The target, a VOC family protein from Micrococcaceae (possibly one domain of it): MGQVSIRYIVNDVDAAIGFYVGLLGFAEVMHPAPGFAMLSRGPLRLLLSAPGATDASGAPGGGGHALADGTLPTPGGWNRFSLQVEDVAAQAARLAAAGVVLRTGVINGVGGRQVLVEDPSGNLVELFEPALPEAAE

The starting design, a 63-residue minibinder: SMKVKAKVKGNKISITVYDEDPSPVILNDVRFMFKIMAQKLAKENGLKFKEKDFSFKYLDLKQ

In silico complex, binder last:
């Protein structure tokens, strides 16, 4: 299985880089303009696009451009990707201390524990701590 | 990770990208992002960027 890519619309690409690279262990692959970046973490390529961003000539592209009717993409909502972590409660506390908005508290379930955290634009990332190995099958 | 080689010859700008795990699903995004780099290189070299003068290759680093 090759790499997987996800696009997140973000209002401020520099702020998003600070969050994903500084707090969630992503690496910056490229940041060619204020409105676009590509990050990586393991098999994931995370594409960051600002609403209405264009190339230097004003041409649309890169996933942030408006629809034909003028509607701009927006961040937020309930869609997310999940990152496995070893201690979700410790991660939640660390992130809250850094000013990250936690949309949920730590939720306990049969397969493990999770928390939903917001990036600076209100997009979600799920942090998931699996239970014992037999529960992770 | 990506390795990037860029060349400016006359009014032509060539960018070759070597990716450890290239995927066709991101090709358009990679090309778009590196077109922005090419536009910056054109400006830095006193050139007017033209799409016809931009060459892009996206290759497997492990070839």
């Amino acid at each position: 299985m090759g790499q997987v890519s996800i696009r997140y619309i973000v209002n401020d690409v520099d702020a998003a880089i600070g969050f994903y690279v500084g707090l969630l262990g992503f690496a910056e692959v490229m940041h060619p303009a204020p409105g676009f970046a590509m990050l990586s973490r393991g098999p994931l390529r995370l594409l960051l696009s600002a609403p209405g961003a264009t190339d230097a000539s004003g041409a649309p592209g890169g996933g942030g451009h408006a629809l034909a009717d003028g509607t701009l993409p927006t961040p937020g909502g309930w869609n997310r990707f999940s990152l496995q972590v070893e201690d979700v409660a410790a991660q939640a506390a660390r992130l809250a201390a850094a000013g990250v908005v936690l949309r949920t508290g730590v939720i306990n379930g049969v397969g493990g524990r999770q928390v939903l955290v917001e990036d600076p634009s209100g997009n979600l990332v799920e942090l998931f701590e699996p239970a014992l190995p037999e529960a992770a099958e | 990770s990506m390795k990037v080689k860029a060349k400016v010859k006359g009014n032509k700008i060539s960018i070759t990208v070597y990716d450890e795990d290239p995927s066709p699903v991101i090709l358009n995004d990679v090309r778009f992002m590196f077109k922005i780099m090419a536009q910056k290189l054109a400006k830095e070299n006193g050139l007017k960027f033209k799409e016809k003068d931009f060459s892009f290759k996206y290759l497997d680093l492990k070839q």

The site combined target strands, carrying Ser5, Arg7, Val29, Met30, Phe36, Met38, Arg45 and Leu47, with target loops around Gln3, Pro32 and Asp55 to Gly62. The binder met it mainly with its first helix, helped by neighbouring strands and a loop. Below, target residues are identified as such, and all others are the binder's. Every structure and binding outcome here is a prediction, with no experimental measurement behind it.

## Mutant 1

Phe34Tyr + Lys35Glu + Gln39Pro scored far below the starting design and gave no reliable bound model. Phe34 had rested against target Met30, Lys35 had formed a salt bridge with target Asp55, and Gln39 had hydrogen-bonded to the target's Asp55, Ala56 backbone and Ser57. Glutamate probably repelled that aspartate, while proline tends to disrupt helices.

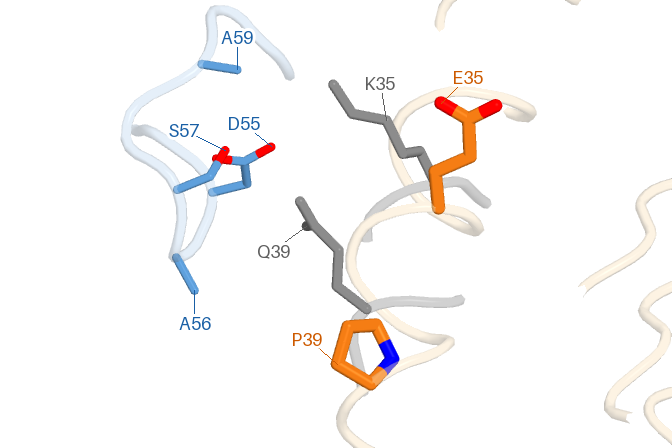
Gln39Pro and Lys35Glu near target Asp55, Ala56 and Ser57, with old side chains in gray, new ones in orange and target residues in blue. The close-ups each come from a single predicted structure, whose polar contacts are dashed; the text counts only contacts that most of the models share.

## Mutant 2

Lys35Ser + Gln39Ala + Lys40Arg was predicted to weaken binding. The shorter Ser35 and Ala39 gave up the salt bridge and hydrogen bonds to the target's Asp55 loop, and Arg40 lost the hydrogen bond from Lys40 to the backbone of target Pro32. These missing polar links plausibly outweighed a few new nonpolar contacts elsewhere.

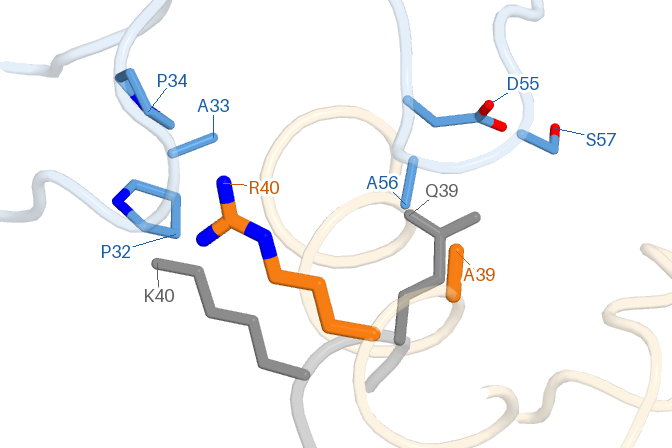
Gln39Ala and Lys40Arg with target Pro32, Pro34, Asp55, Ala56 and Ser57.

## Mutant 3

Asp19Glu + Ser23Leu + Phe34Asp fell far below the starting design, with no trustworthy placement on the target. Asp19 had paired with target Arg45, and Ser23 had only grazed target Gln3. Glutamate preserved the charge, so suspicion fell more on the greasy loop leucine or on aspartate beside nonpolar target Met30.

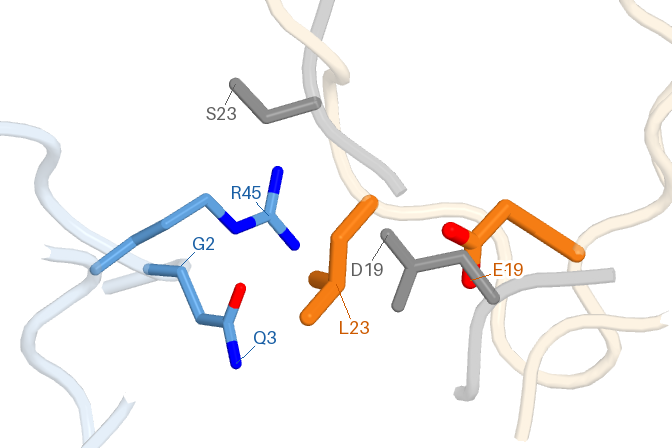
Asp19Glu and Ser23Leu with target Gly2, Gln3 and Arg45.

## Mutant 4

Asp29Thr + Met33Arg was predicted to impair binding severely, and the complex could not be modelled with confidence. Asp29 had made a salt bridge with target Arg7 while touching target Leu47. Met33 had nestled among target Met30, Pro32, Ala37 and Met38. The swaps removed a charge that had a partner and added one in nonpolar surroundings, both likely costs.

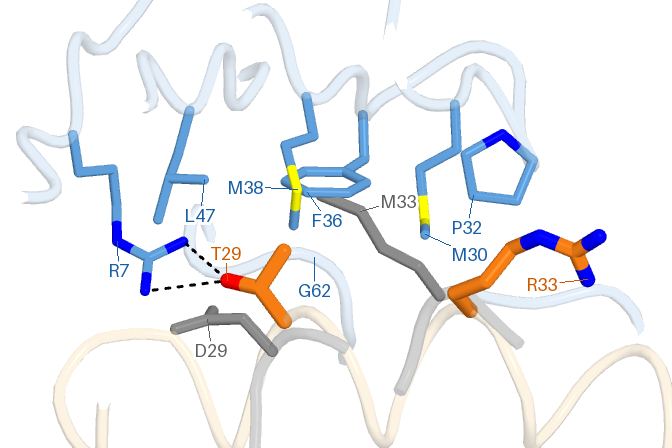
Met33Arg and Asp29Thr with target Arg7, Met30, Pro32, Met38 and Leu47.

## Mutant 5

Phe34Tyr + Ile36Lys scored far below the starting design and left the binding arrangement uncertain. Ile36 had lain against target Pro32, Ala33, Phe36 and Asp55. Although that aspartate might attract a lysine, the other three favor a hydrocarbon side chain. Tyr34 could also have contributed, as it was present in mutant 1 too.

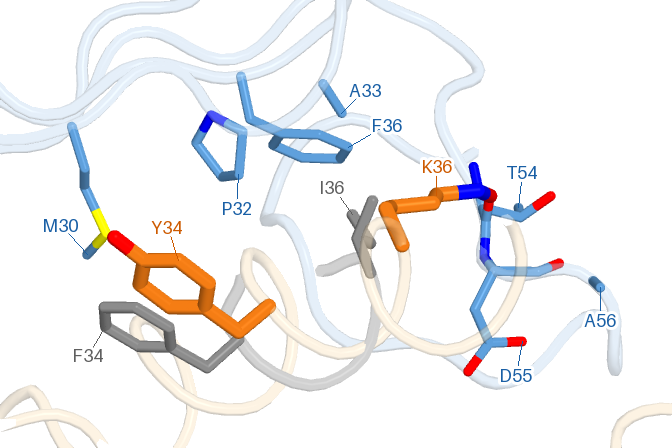
Ile36Lys and Phe34Tyr with target Met30, Pro32, Ala33, Phe36 and Asp55.

## Mutant 6

With Asp19Asn + Asp21Leu + Phe32Gln, predicted binding weakened sharply and no dependable complex emerged. Phe32 had fitted against target Phe36, Asp55 and the Pro60–Gly62 stretch. Glycines leave backbone exposed for a flat ring to cover, a role glutamine probably filled poorly. Asn19 also removed the charge facing target Arg45, and Leu21 replaced the aspartate beside target Gln3.

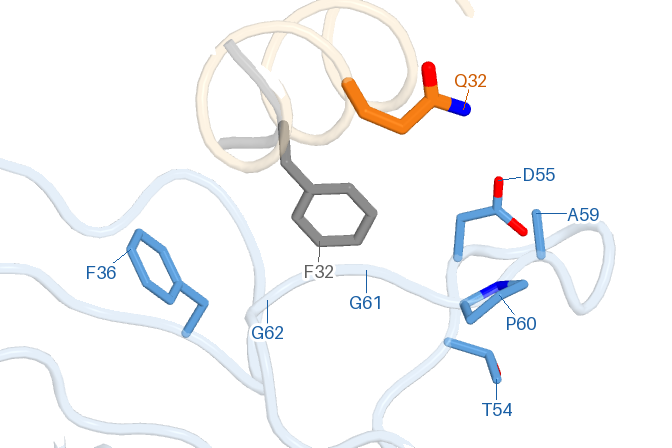
Phe32Gln with target Phe36, Asp55, Pro60, Gly61 and Gly62.

## Mutant 7

Ser23Thr + Met33Lys ranked far below the starting design, without a convincing bound structure. The first swap was a mild change at the margin, near target Gln3. The second was the likelier cause since, like arginine earlier, lysine brought a positive charge to the position between target Met30 and Met38.

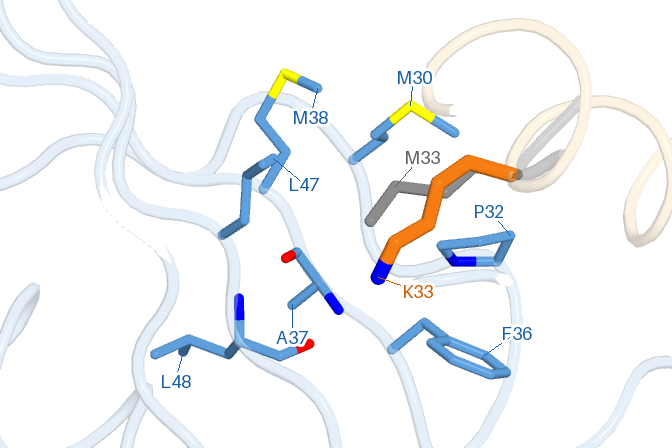
Met33Lys, laid onto the earlier design's pose, with target Met30, Pro32, Ala37 and Met38.

## Mutant 8

Asp19Tyr + Met33Leu + Ile36Met was predicted to impair binding greatly, and its position on the target was unresolved. Both helix swaps stayed hydrophobic but changed shape, adding a branch at 33 and removing one at 36. The surface around target Pro32 may have needed a precise fit, though Tyr19 also gave up the charge that paired with target Arg45.

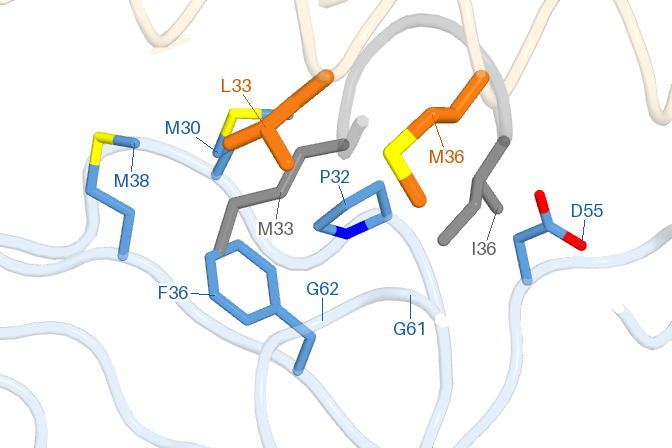
Met33Leu and Ile36Met with target Met30, Pro32, Phe36, Met38 and Asp55.

## Mutant 9

Val30Ser + Phe32Leu + Gln39Arg scored far below the starting design and yielded no credible bound model. Val30 had only brushed target Met38, so the other swaps disturbed more of the interface. Leucine lacked a flat face for the target's glycines, and arginine may not have reproduced the hydrogen bonds of Gln39.

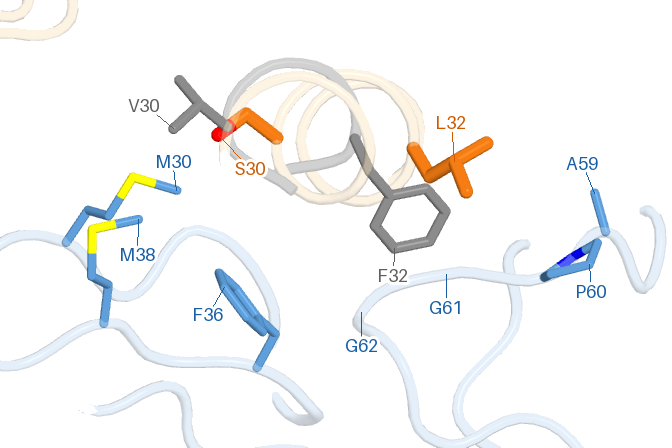
Phe32Leu and Val30Ser with target Met30, Phe36, Met38 and Pro60 to Gly62.

## Mutant 10

Asp19Ser + Met33Tyr + Lys35Asp was predicted to weaken binding. The binder shifted, and Tyr33 left target Met30 and Met38 for the target's Pro32, Ala33, Phe36, Ala53 and Gly62, hydrogen-bonding to the backbone of target Gly63. These contacts apparently did not repay the move and the lost salt bridges to target Arg45 and Asp55.

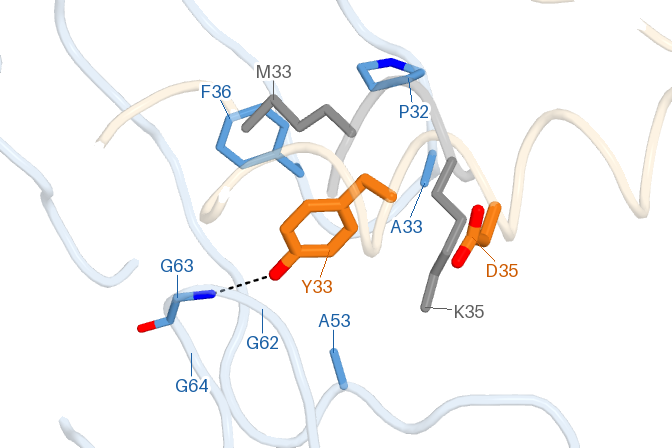
Met33Tyr and Lys35Asp with target Pro32, Ala33, Phe36, Ala53, Gly62 and Gly63.

## Mutant 11

Phe32Tyr + Gln39Glu scored below the starting design. Tyr32 kept most of the ring's contacts but lost target Pro60. Glu39 lost its hydrogen bonds and only skimmed target Ser57. Unlike glutamine, glutamate has no side-chain hydrogen-bond donor, and its charge probably suited target Asp55 poorly.

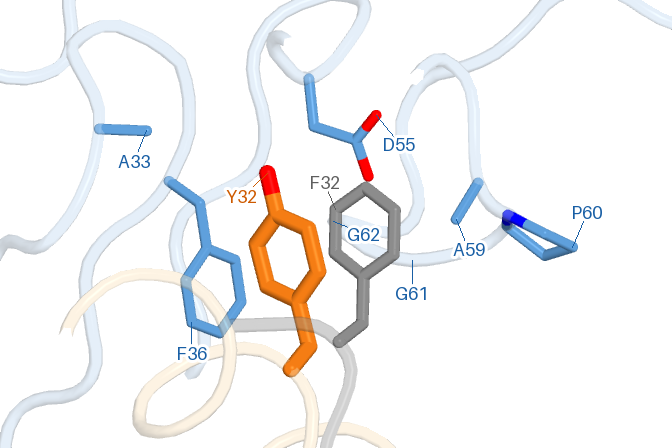
Phe32Tyr with target Phe36, Asp55, Pro60, Gly61 and Gly62.

## Mutant 12

Met2Phe + Val25Asp + Phe34Ser was predicted to strengthen binding greatly and became the best design so far. Met2 had contacted target Val29, whereas Phe2 also reached target Met30 and Met38. Asp25 turned a glancing contact with target Ser5 into a hydrogen bond, and Ser34 largely withdrew from target Met30.

The ring at 2 may have taken over that hydrophobic patch from the ring at 34, but the swaps' separate contributions were unknown. Elsewhere, Asp21 gained a hydrogen bond to target Gln3 and Met33 reached target Phe36, while Lys40 lost its bond to target Pro32. All three swaps were carried forward.

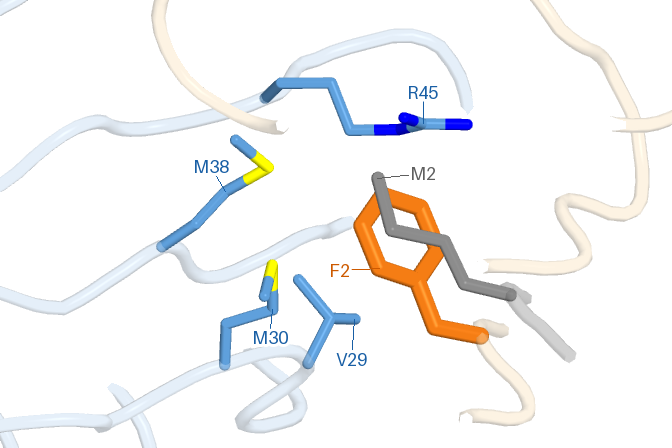
Met2Phe with target Val29, Met30, Met38 and Arg45.

## Mutant 13

Asp21Leu + Asp29Asn + Lys35Arg scored far below the best design so far, mutant 12. Leu21 still touched target Gln3 but could not hydrogen-bond through its side chain. Asn29 reduced the salt bridge with target Arg7 to a hydrogen bond. Since Arg35 retained the bridge to target Asp55, losing the two aspartates seemed the likelier explanation.

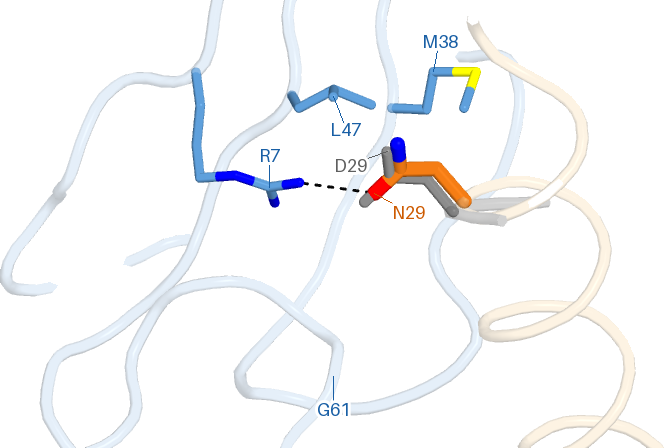
Asp29Asn with target Arg7, Met38, Leu47 and Gly61.

## Mutant 14

Predicted binding was heavily impaired by Asp19Glu + Asp21Tyr + Lys35Arg. Both salt bridges survived, to target Arg45 and Asp55, but Tyr21 made no lasting contact, and Ser23 also left target Gln3. Losing that attachment may have mattered. The longer charged side chains may also have nudged the helix, as Asp29 lost target Leu47 and Phe32 lost target Pro60.

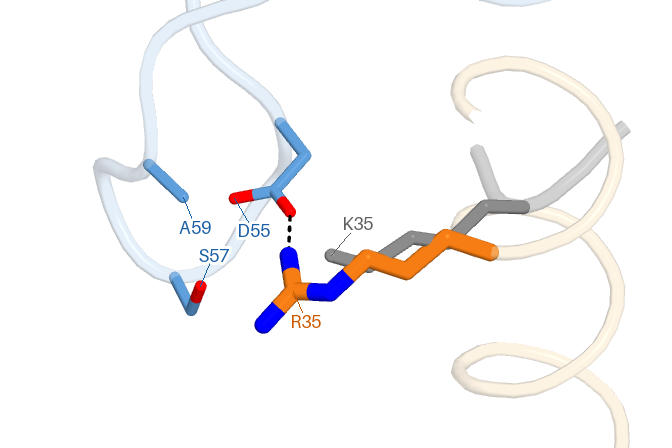
Lys35Arg with target Asp55, Ser57 and Ala59.

## Mutant 15

Asp21Tyr + Asp29Glu + Phe32Asp landed far below the best design so far. In a shifted complex, Tyr21 lay along the target's first three residues, and Glu29 left target Arg7 for the target's Met30, Phe36 and Gly62 backbone. Asp32 made almost no contact, and Asp25 lost target Ser5. Keeping the charge at 29 had not preserved its partner, perhaps because the Phe32 anchor was gone.

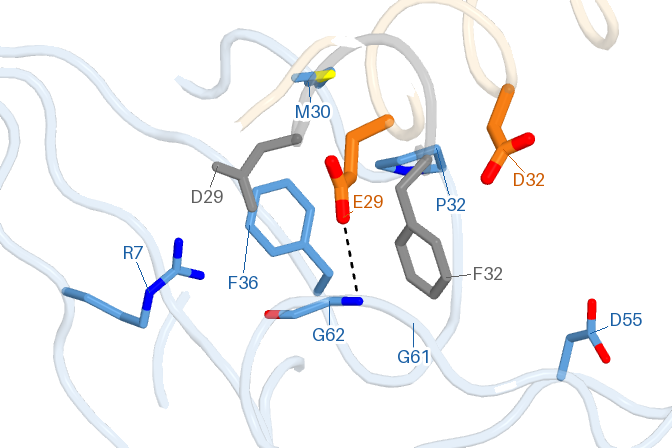
Asp29Glu and Phe32Asp with target Arg7, Met30, Pro32, Phe36 and Gly62.

## Mutant 16

Phe2Met + Lys35Glu was predicted to weaken binding substantially. The restored Met2 touched target Val29 and Met38 but missed target Met30. Glu35 lost the bridge to target Asp55, and Gln39 lost its hydrogen bond to target Ser57. This fitted a role for both Phe2 and Lys35 without separating them.

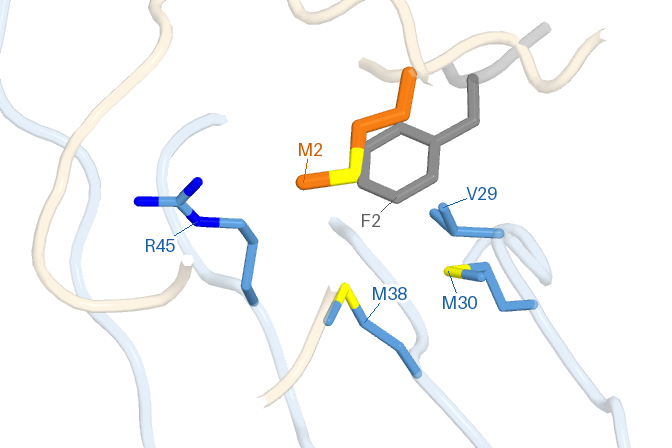
Phe2Met with target Val29, Met30, Met38 and Arg45.

## Mutant 17

Asp29Trp + Phe32Trp scored far below the best design so far, and no reliable complex was obtained. Two bulky rings a helical turn apart probably crowded the surface by target Phe36 and the glycine loop. Trp29 also had no charge to offer target Arg7.

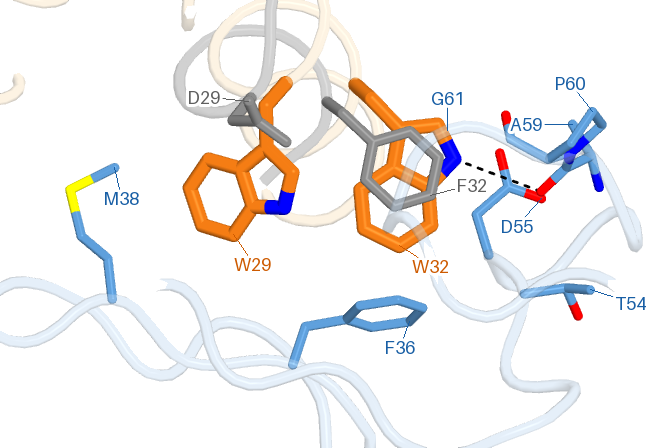
Phe32Trp and Asp29Trp with target Phe36, Met38, Asp55, Pro60 and Gly61.

## Mutant 18

Asp25Phe + Ser34Ala was predicted to impair binding. Phe25 lost the hydrogen bond to target Ser5 and, like the original valine, hardly reached it. Ala34 gave up only a faint contact with target Met30. Some packing along the helix changed too, but the clearest inference was that position 25 benefited from a polar side chain.

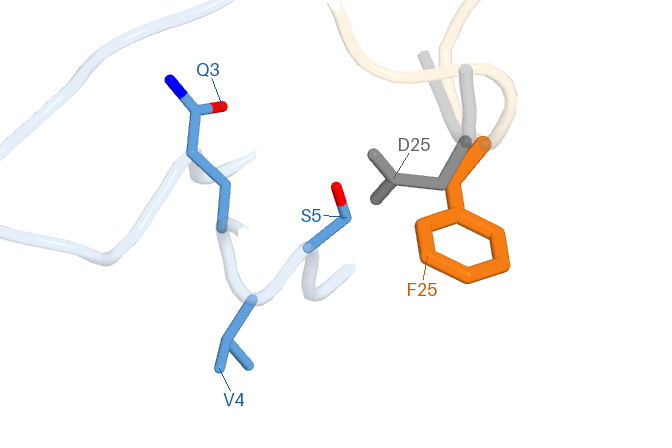
Asp25Phe with target Gln3, Val4 and Ser5.

## Mutant 19

Val4Ile + Asp60Glu scored above mutant 12, and both swaps were kept. The binder's Val4 had made no stable contact, whereas isoleucine, one carbon larger, reached target Met30. Lys40 also regained its hydrogen bond to the backbone of target Pro32. Position 60 stayed out of contact before and after, so Ile4 was the more plausible contributor, though it was not tested alone.

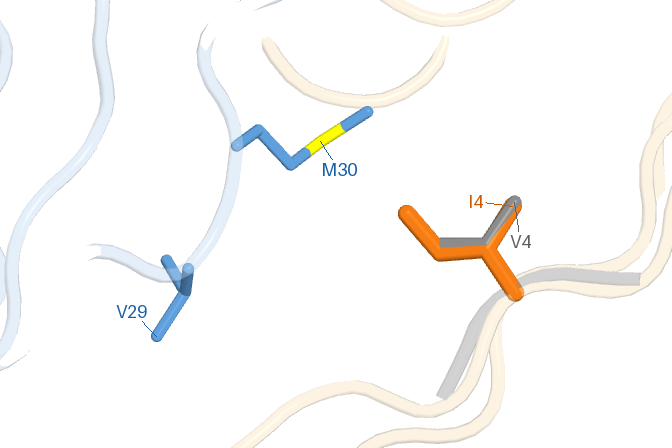
Val4Ile with target Val29 and Met30.

## What the predictions favored

The best design overall was mutant 19, carrying Met2Phe + Val4Ile + Val25Asp + Phe34Ser + Asp60Glu. It scored far above the start, with a confidently modelled interface.

Its sequence: SFKIKAKVKGNKISITVYDEDPSPDILNDVRFMSKIMAQKLAKENGLKFKEKDFSFKYLELKQ

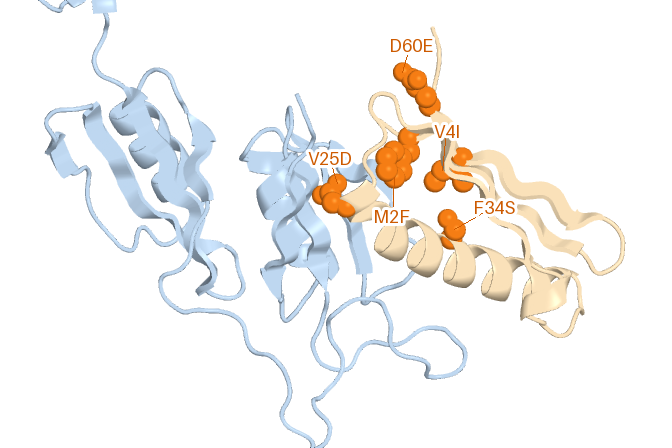
The whole final complex, with the target in pale blue, the binder in pale orange and side chains that differ from the start as orange spheres.

The predictions favored a hydrophobic centre of well-matched shapes: the flat Phe32 against target Phe36 and Pro60–Gly62, the flexible Met33 among target Met30, Pro32 and Met38, and the branched Ile36 by target Pro32 and Ala33. Phe2 and Ile4 extended this packing over target Met30, and a small serine sufficed at 34.

Around that centre, they favored specific polar partners: aspartates at 19, 21, 25 and 29 for target Arg45, Gln3, Ser5 and Arg7 respectively, Lys35 and Gln39 for the target's Asp55 loop, and Lys40 for the backbone of target Pro32.

Because swaps always came in groups, these preferences remained inferences. The changes to avoid, by these predictions, were charges or altered shapes at 32, 33 and 36, acids facing target Asp55, proline within the helix, and hydrophobic replacements for the interface aspartates.